Interviewer: The target is UPF0102 protein ENW11_04930 from Candidatus Caldatribacterium: MGSLERRKKGTQGEILAERWLRTVFKAEILEKNFRSPFGEIDLIARKGACLVFVEVKTRESTKAGLPEEAITEEKQERIRRSALFYLTQRGYNPEDTAFRFDVITVHLEGKKPRISHYPSAF

The starting design is a 67-residue minibinder: QKKRKMTRKEMIEWLKKKGKGFKGFENLSDDEIEKILRDMVKLYRFLYKDEKVKKMSDDEILNIILQ

Folding the sequences together gives this model.
């Protein structure tokens, strides 16, 4: 799969993940592709009183839970640092703000995409 | 290999430079950057509640966060 094709599928996956978060998970989308000095966060959502920082992975396989779905330790740390930056910049009180880090895997096999949601994945 | 620890002044300058071009971060004063750094330390301590972190100074934590 070429570089352009991977980018198109990645963008498609993020659009589908956002839609799923909004329509199925019933979360409010606060940010898309949030950039910080430490890295990026694909999606930031609010579910009730909890902020959900979401990493989106796009796959052409229907199999869930494979090792390649794991986020590297380095990537996890960049996401955590970016979340710290977001919370601070937006004035959230760190001592009474609920937040978590989720992974959404979007499976693009065939005509019907499928979503796997891994709450508090890291 | 050990990295050289930044001073607080260096951290402020680093974040101002690194943050240019990022939404909501352009043109922040030194005082605003200082507040961001302090709040990042508070969040880090909250997220990584363990004995080692409790004993670290704010600058030690910031050197972890920024490097």
């Amino acid at each position: 799969m070429g570089s352009l094709e991977r980018r198109k599928k990645g963008t498609q996956g993020e659009i589908l993940a956002e839609r799923w978060l909004r329509t199925v998970f019933k979360a409010e989308i606060l940010e898309k592709n949030f950039r910080s000095p430490f890295g990026e966060i694909d999606l930031i959502a609010r579910k009730g009183a909890c902020l959900v920082f979401v990493e989106v992975k796009t796959r052409e396989s229907t199999k869930a839970g494979l090792p390649e779905e794991a986020i590297t330790e380095e990537k996890q740390e960049r996401i955590r640092r970016s979340a710290l930056f977001y919370l601070t910049q937006r004035g959230y009180n760190p001592e009474d703000t609920a937040f978590r880090f989720d992974v959404i895997t979007v499976h693009l096999e065939g005509k019907k995409p499928r979503i796997s949601h891994y709450p508090s994945a890291f | 290999q050990k990295k050289r620890k930044m001073t607080r002044k260096e951290m402020i300058e680093w974040l101002k430079k690194k943050g240019k071009g990022f939404k909501g971060f352009e043109n922040l004063s030194d005082d605003e950057i200082e507040k961001i750094l302090r709040d990042m330390v508070k969040l880090y301590r909250f997220l990584y509640k363990d004995e080692k972190v409790k004993k670290m100074s704010d600058d030690e934590i910031l050197n972890i966060i920024l490097q």

What does the site look like?

Designer: It includes a helical stretch of the target from Glu77 to Gln89, the following loop from Tyr92 to Thr97, strand residues Phe99 and Phe101, and a segment from Arg35 to Phe38. Every structure and effect here is a computed prediction, unconfirmed by experiment.

Interviewer: Each mutant is compared with the reference, the best binder so far. What about p.Leu15Met/p.Lys18Asp/p.Tyr44Met/p.Tyr48Glu?

Designer: The starting binder has no reliable placement on the target, so these residues have no known partners. The mutant is predicted to destabilize the complex. It too lacks a settled position, leaving the loss unexplained.

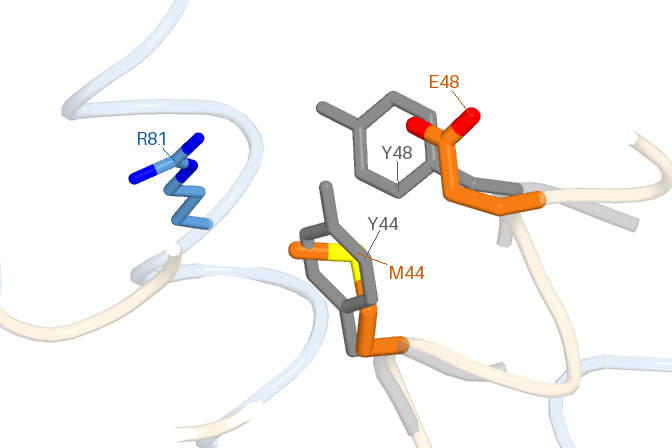
Mutations p.Tyr44Met/p.Tyr48Glu near target Arg81, with the old binder laid onto the new pose, old side chains gray, new ones orange and target residues blue. Here and below, any dashes link polar atoms that lie close in one sampled model; the text goes by what most predictions agree on, which may be fewer bonds.

Interviewer: And p.Gly19Ile/p.Leu43Glu, in the binder's first and second helices?

Designer: Neither original residue has a defined contact. The pair is expected to hurt. It swaps a hydrophobic side chain for a charge and adds bulk at a glycine, but without a dependable pose neither can be blamed.

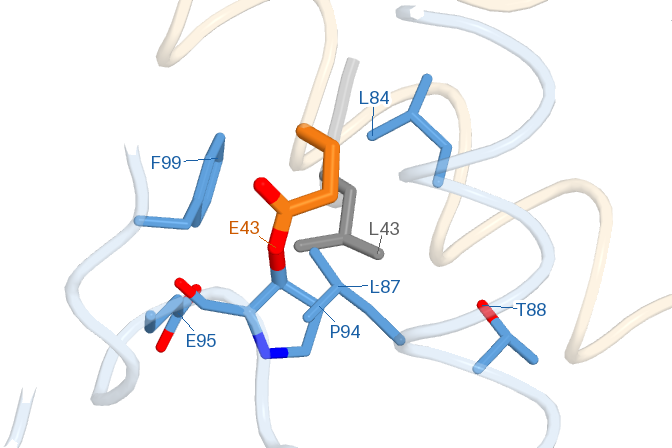
Mutation p.Leu43Glu beside target Leu84, Leu87, Pro94 and Phe99.

Interviewer: What does p.Lys18Leu/p.Phe22Ala/p.Phe25Tyr/p.Leu66Asn do?

Designer: It alters two loop phenylalanines and two helical positions, all without assigned partners. This is predicted to be damaging. The docking stays uncertain, so contacts offer no explanation.

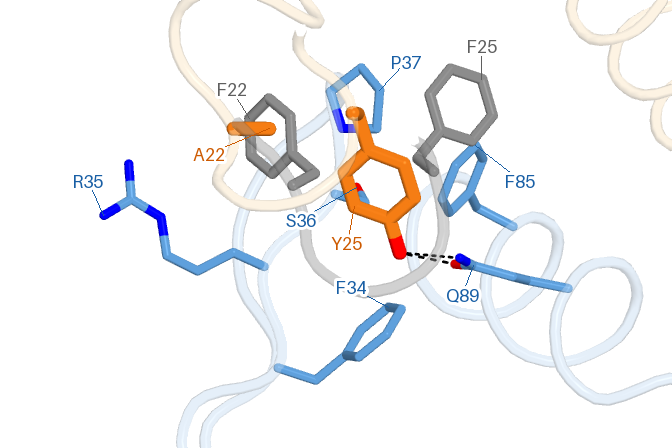
Mutations p.Phe22Ala/p.Phe25Tyr near target Arg35, Pro37 and Phe85.

Interviewer: How about p.Phe22Tyr/p.Lys42Arg?

Designer: Again the original partners are unknown. These mutations are predicted to be tolerated, with no real change. They preserve a ring and a positive charge, and the binder remains unplaced. The start is still the reference.

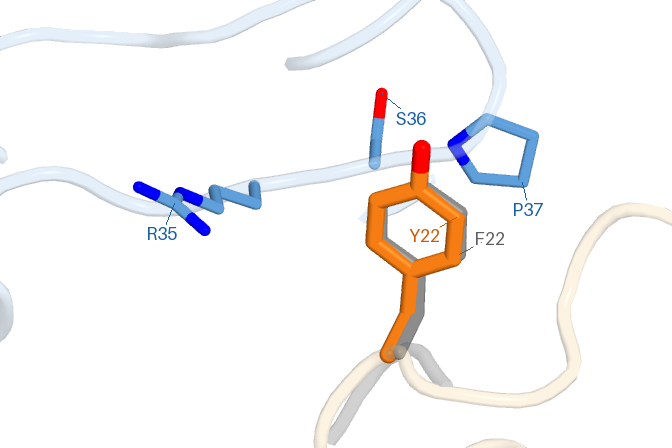
Mutation p.Phe22Tyr beside target Arg35, Ser36 and Pro37.

Interviewer: And p.Lys42Gln/p.Tyr48Leu?

Designer: That removes a helix charge and a loop aromatic, neither with established contacts. It is expected neither to help nor to hurt. With no trustworthy pose, that says little about either position.

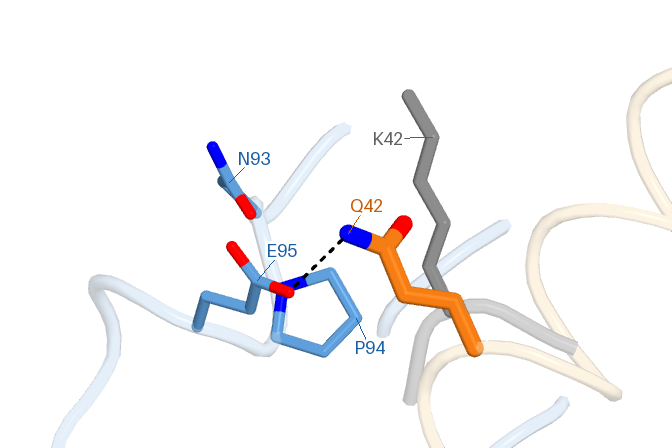
Mutation p.Lys42Gln near target Asn93, Pro94 and Glu95.

Interviewer: What happens with p.Phe22Lys/p.Ile65Ala?

Designer: Two hydrophobic residues go, from a loop and the last helix, their partners undetermined. The prediction is that this destabilizes the complex. Lost nonpolar surface could matter, though no clear interface shows it.

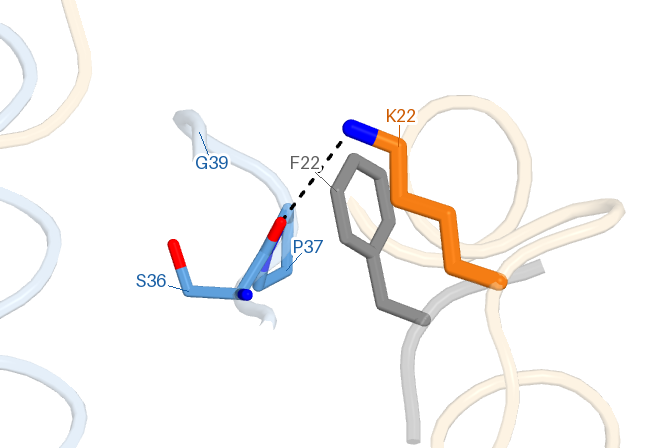
Mutation p.Phe22Lys near target Ser36 and Pro37, with the old binder laid onto the new pose.

Interviewer: What about p.Leu43Phe/p.Phe46Lys?

Designer: Both sit in the binder's second helix, so far without identifiable contacts. Together they are predicted to stabilize the complex greatly, and this mutant becomes the reference. A well-defined pose appears. Phe43 nestles among the target's Leu84, Leu87, Thr88, Tyr92, Asn93, Pro94, Thr97 and Phe99, while Lys46 hydrogen-bonds to the target backbone at Pro94 and Thr97. The ring probably fills a largely hydrophobic hollow while the amine reaches carbonyls at its edge. Their separate contributions are unknown.

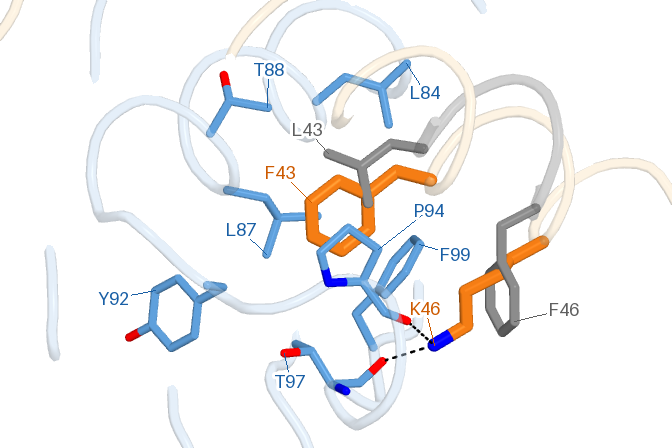
Mutations p.Leu43Phe/p.Phe46Lys among target Leu87, Tyr92, Pro94, Thr97 and Phe99.

Interviewer: And p.Ile36Phe/p.Lys49Pro?

Designer: Ile36, also in the second helix, rests against target Thr88, while Lys49 is in a loop with no lasting target contact. The pair is expected to help and is carried forward. Phe36 spans target Phe85, Thr88 and Gln89, and binder Met40 and Lys46 gain target Phe38 and Phe99 respectively, though some other contacts fade. The broader ring plausibly covers the target helix better. Pro49 stays off the target but might stiffen its loop.

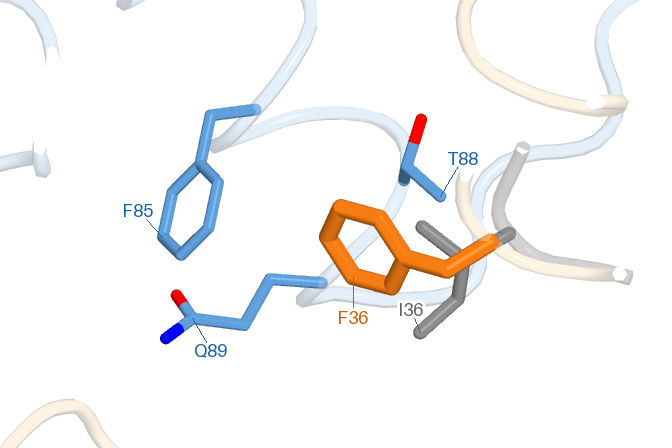
Mutation p.Ile36Phe against target Phe85, Thr88 and Gln89.

Interviewer: How does p.Phe25Asp/p.Tyr44Met fare?

Designer: Binder Phe25 lies against target Phe85, and Tyr44 against target Leu84. Replacing them is predicted to be severely damaging. Met44 still reaches Leu84, but Asp25 loses its partner, and binder Met40 slips off Leu84. A short, charged side chain is likely a poor replacement for a ring against Phe85, although the methionine may share the blame.

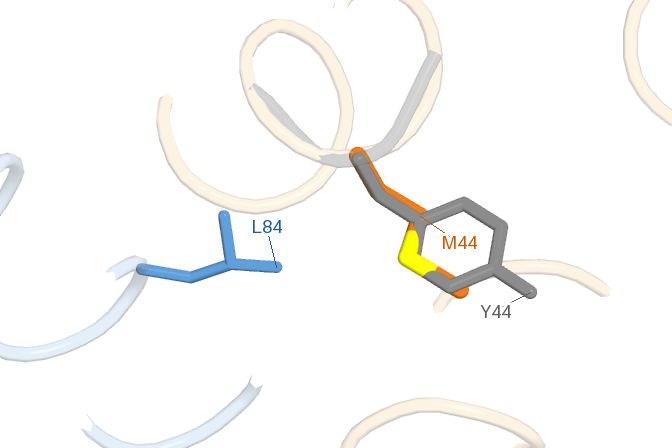
Mutation p.Tyr44Met beside target Leu84.

Interviewer: Consider p.Phe43Trp/p.Lys46Glu/p.Tyr48His/p.Leu66Lys.

Designer: Phe43 occupies the hollow, and Lys46 bonds to the target loop's backbone. Tyr48 hydrogen-bonds to target Glu77 and Arg80, and Leu66 meets target Phe38. The mutant is predicted to destabilize the complex sharply, and the binder no longer docks reliably. Tryptophan may be too large, glutamate cannot donate hydrogen bonds to carbonyls, and lysine brings charge to a nonpolar contact. Any of the four could contribute.

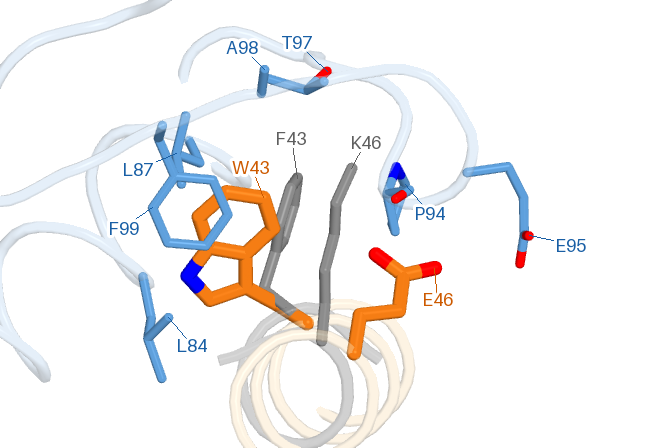
Mutations p.Phe43Trp/p.Lys46Glu near target Leu87, Pro94, Thr97 and Phe99, with the mutant laid onto the earlier design's pose.

Interviewer: What of p.Trp14Phe/p.Met40Asn/p.Tyr48Met/p.Ile64Thr?

Designer: Trp14 touches target Phe38, and Met40 lies across target Phe38, Leu84 and Thr88. Tyr48 has its hydrogen bonds, and Ile64's backbone bonds to target Arg81. This set is expected to hurt badly. Phe14 and Thr64 only graze their partners, Met48 makes no stable contact, and Asn40 offers just a hydrogen bond to Thr88. That bond apparently cannot make up for so much lost contact.

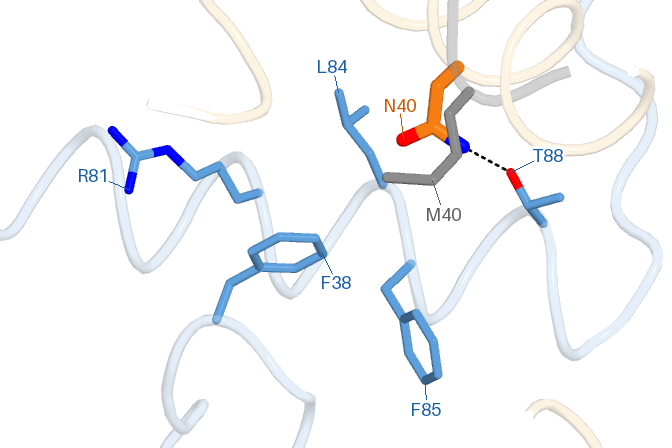
Mutation p.Met40Asn among target Phe38, Leu84, Phe85 and Thr88.

Interviewer: And p.Phe22Met/p.Phe25Tyr/p.Phe36Ile/p.Val41Ala?

Designer: Binder Phe22 covers target Arg35, Ser36 and Pro37. Binder Phe25 and Phe36 both meet target Phe85, while Val41 has no steady partner. A large destabilization of the complex is predicted. Tyr25 keeps Phe85 and Ala41 stays clear of the target, but Met22 gives up Arg35 and Ile36 retains only Thr88. Losing the rings at binder positions 22 and 36 is a plausible cause.

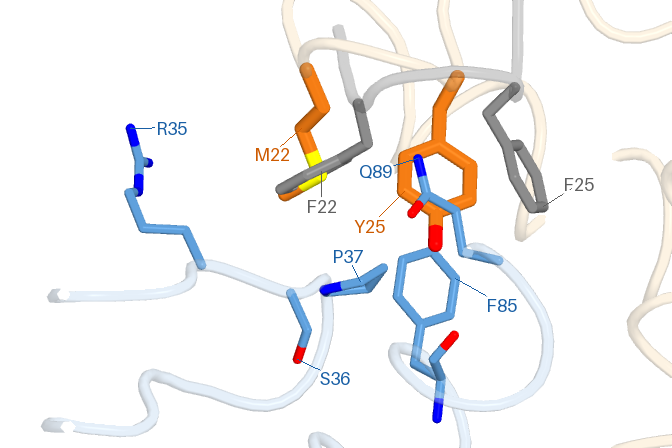
Mutations p.Phe22Met/p.Phe25Tyr near target Arg35, Ser36, Pro37 and Phe85.

Interviewer: What about p.Phe22Ser/p.Phe25Asp/p.Phe43Gly/p.Lys46Met?

Designer: These residues contact the target's Arg35 to Pro37 segment, Phe85, the hollow and the loop backbone, respectively. The mutant is predicted to be highly damaging. Ser22 shifts to target Phe34, Asp25 disengages, and Gly43 merely brushes target Leu84 and Pro94. Met46 leans on target Pro94 and Glu95 without hydrogen bonding. Removing three rings and a donor probably strips away much of the interface.

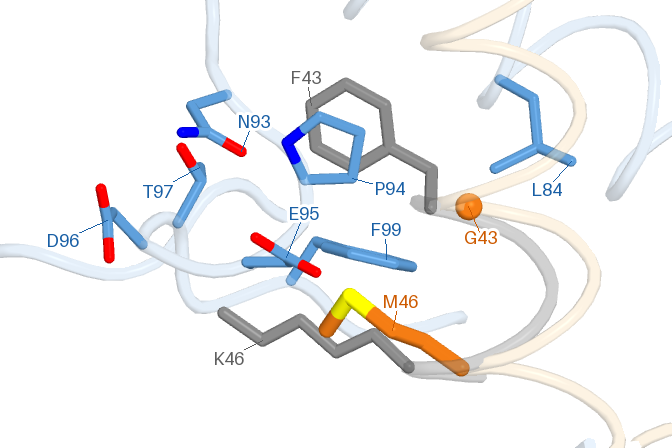
Mutations p.Phe43Gly/p.Lys46Met near target Leu84, Pro94, Glu95 and Phe99.

Interviewer: How about p.Phe36Ile/p.Asp39Leu/p.Leu66Phe/p.Gln67Leu?

Designer: Binder Phe36 spans the target helix, and Leu66 meets target Phe38. Asp39 skims target Thr88 and Pro94, as Gln67 does target Arg81. These mutations are expected to hurt a great deal. Leu39 sits more snugly on Thr88 and Pro94, and Phe66 and Leu67 keep similar contacts, but Ile36 again misses Phe85 and Gln89. That points toward the missing ring without isolating it. Extra hydrophobicity elsewhere does not seem to compensate.

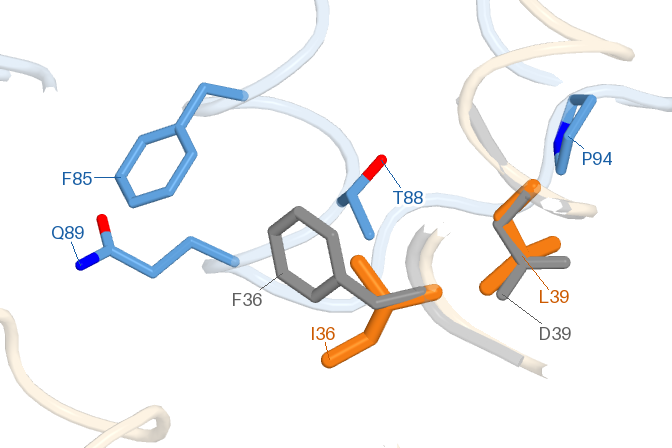
Mutations p.Phe36Ile/p.Asp39Leu near target Phe85, Thr88, Gln89 and Pro94.

Interviewer: And p.Lys23His/p.Asp39Glu/p.Lys42Glu/p.Lys46Arg?

Designer: Lys23 bonds through its backbone to target Gln89, and Lys42 lies along target Pro94. Asp39 makes its light contacts and Lys46 its hydrogen bonds. The set is predicted to be tolerated, leaving the reference unchanged. His23 and Glu42 preserve the old contacts, Glu39 settles on target Thr88, and Arg46 still bonds to the backbone of target Pro94 and Thr97. Presumably position 46 needs a long donor, while the contacts at 23 and 42 depend little on charge.

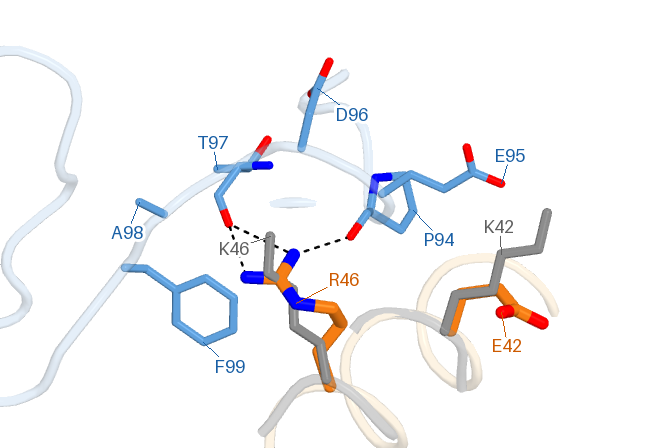
Mutations p.Lys42Glu/p.Lys46Arg beside target Pro94, Glu95 and Thr97.

Interviewer: What does p.Leu15Arg/p.Phe36Lys/p.Asp39Asn/p.Leu66Tyr do?

Designer: Leu15 lightly touches target Phe38 and Phe85, and the other three hold the contacts already described. The change is predicted to destabilize the complex. Arg15 reaches Phe85 and hydrogen-bonds to target Thr88 and Gln89, and Lys36 bonds to Thr88's backbone. Asn39 meets target Pro94, and Tyr66 keeps Phe38. However, binder positions 25 and 36 both lose Phe85, so the new polar bonds probably fall short of replacing that aromatic packing.

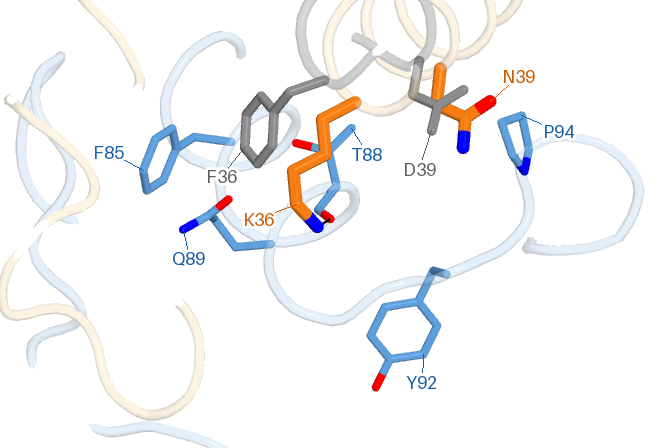
Mutations p.Phe36Lys/p.Asp39Asn near target Phe85, Thr88, Gln89 and Pro94.

Interviewer: What about p.Gly19Ala/p.Lys23Glu?

Designer: Gly19, in the first helix, is only just in reach of target Pro37, and Lys23 has its backbone bond to target Gln89. The expected effect is neutral, so neither mutation is kept. Ala19 meets target Phe85, while Glu23 retains the bond and adds a salt bridge to target Arg90. Salt bridges near solvent often gain little, which may apply here.

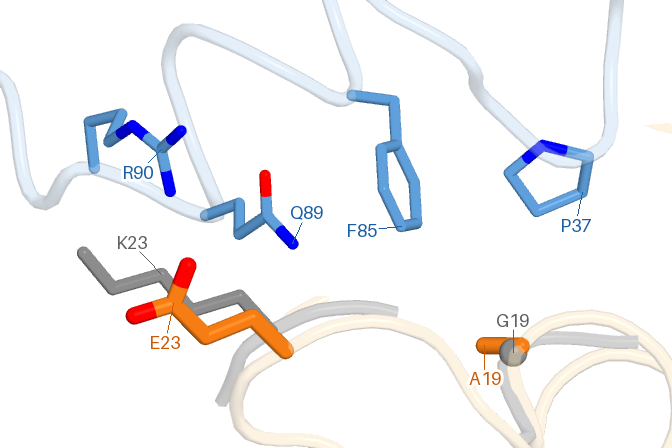
Mutations p.Gly19Ala/p.Lys23Glu near target Pro37, Phe85, Gln89 and Arg90.

Interviewer: And p.Gly19Ser/p.Phe22Gly?

Designer: Gly19 has that faint contact, and Phe22 covers target Arg35 to Pro37. This pair is expected to hurt. Neither new residue holds on to the target, and binder Lys23 loses its bond to Gln89. Glycine at 22 likely both removes packing and loosens the loop, though the serine's share is unknown.

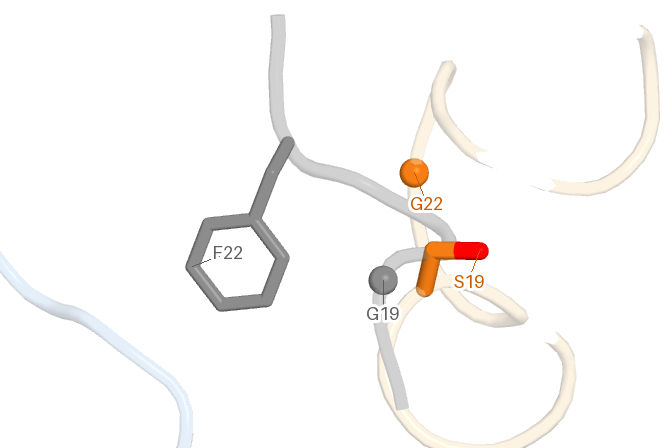
Mutations p.Gly19Ser/p.Phe22Gly, with the old binder laid onto the new pose and no target residue near enough to draw.

Interviewer: How does p.Gly19Ala/p.Gly21Asn/p.Asp39Gln/p.Val41Ala fare?

Designer: Gly19 and Asp39 make only glancing contacts, while Gly21 and Val41 have no regular target partner. The combination is predicted to be advantageous and becomes the reference. Ala19 touches target Phe85 and Gln39 rests on target Thr88, while Asn21 and Ala41 stay off the target. Binder Trp14 gains target Pro37, and Leu47 loses target Phe101. Tighter packing may help, but similar contacts from Ala19 and Glu39 appear in neutral mutants, so contacts don't fully explain the gain.

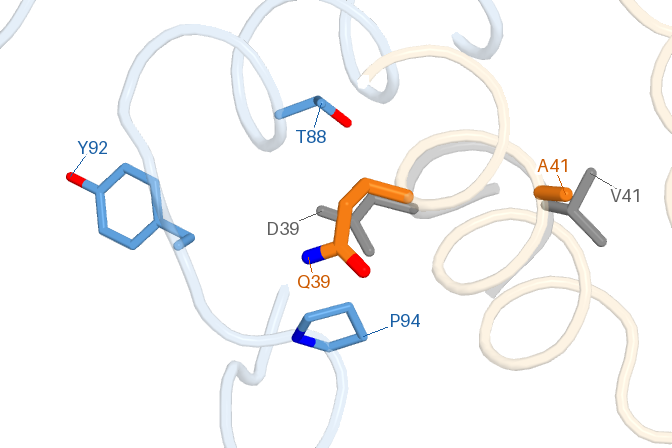
Mutations p.Asp39Gln/p.Val41Ala near target Thr88, Tyr92 and Pro94.

Interviewer: Which design is best overall?

Designer: That last mutant, with this sequence: QKKRKMTRKEMIEWLKKKAKNFKGFENLSDDEIEKFLRQMAKFYRKLYPDEKVKKMSDDEILNIILQ

It carries p.Gly19Ala/p.Gly21Asn/p.Ile36Phe/p.Asp39Gln/p.Val41Ala/p.Leu43Phe/p.Phe46Lys/p.Lys49Pro. It is predicted to stabilize the complex far more than the start does, with a confidently modelled interface.

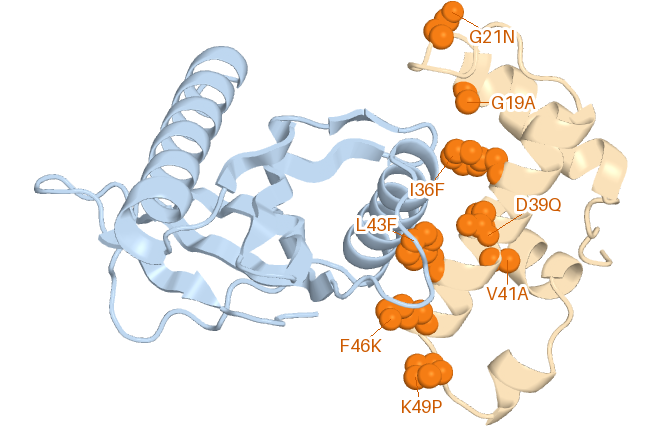
The whole final complex, with the target pale blue, the binder pale orange and side chains that differ from the start as orange spheres.

Interviewer: So what does this target want from a binder?

Designer: The predictions favor hydrophobic packing edged with hydrogen bonds. On the binder's second helix, that means phenylalanine at 43 for the hollow by target Leu87, Tyr92, Pro94 and Phe99, and lysine or arginine at 46 for the loop backbone. They also favor phenylalanine at 36 over target Phe85, Thr88 and Gln89, and methionine at 40 across target Phe38 and Leu84.

Around these, the favored binder has rings at 14 and 22 near target Pro37, another at 25 against target Phe85, and Tyr48 bonding to target Glu77. Its Ile65 and Leu66 cover target Phe38, and the backbone at 64 and 65 bonds to target Arg81. Binder positions 23 and 42 appear permissive.

The predictions argue against shrinking the rings, trading hydrophobic contacts for polar ones, and removing the donor at 46. Because the mutations come in groups, each of these preferences remains an inference.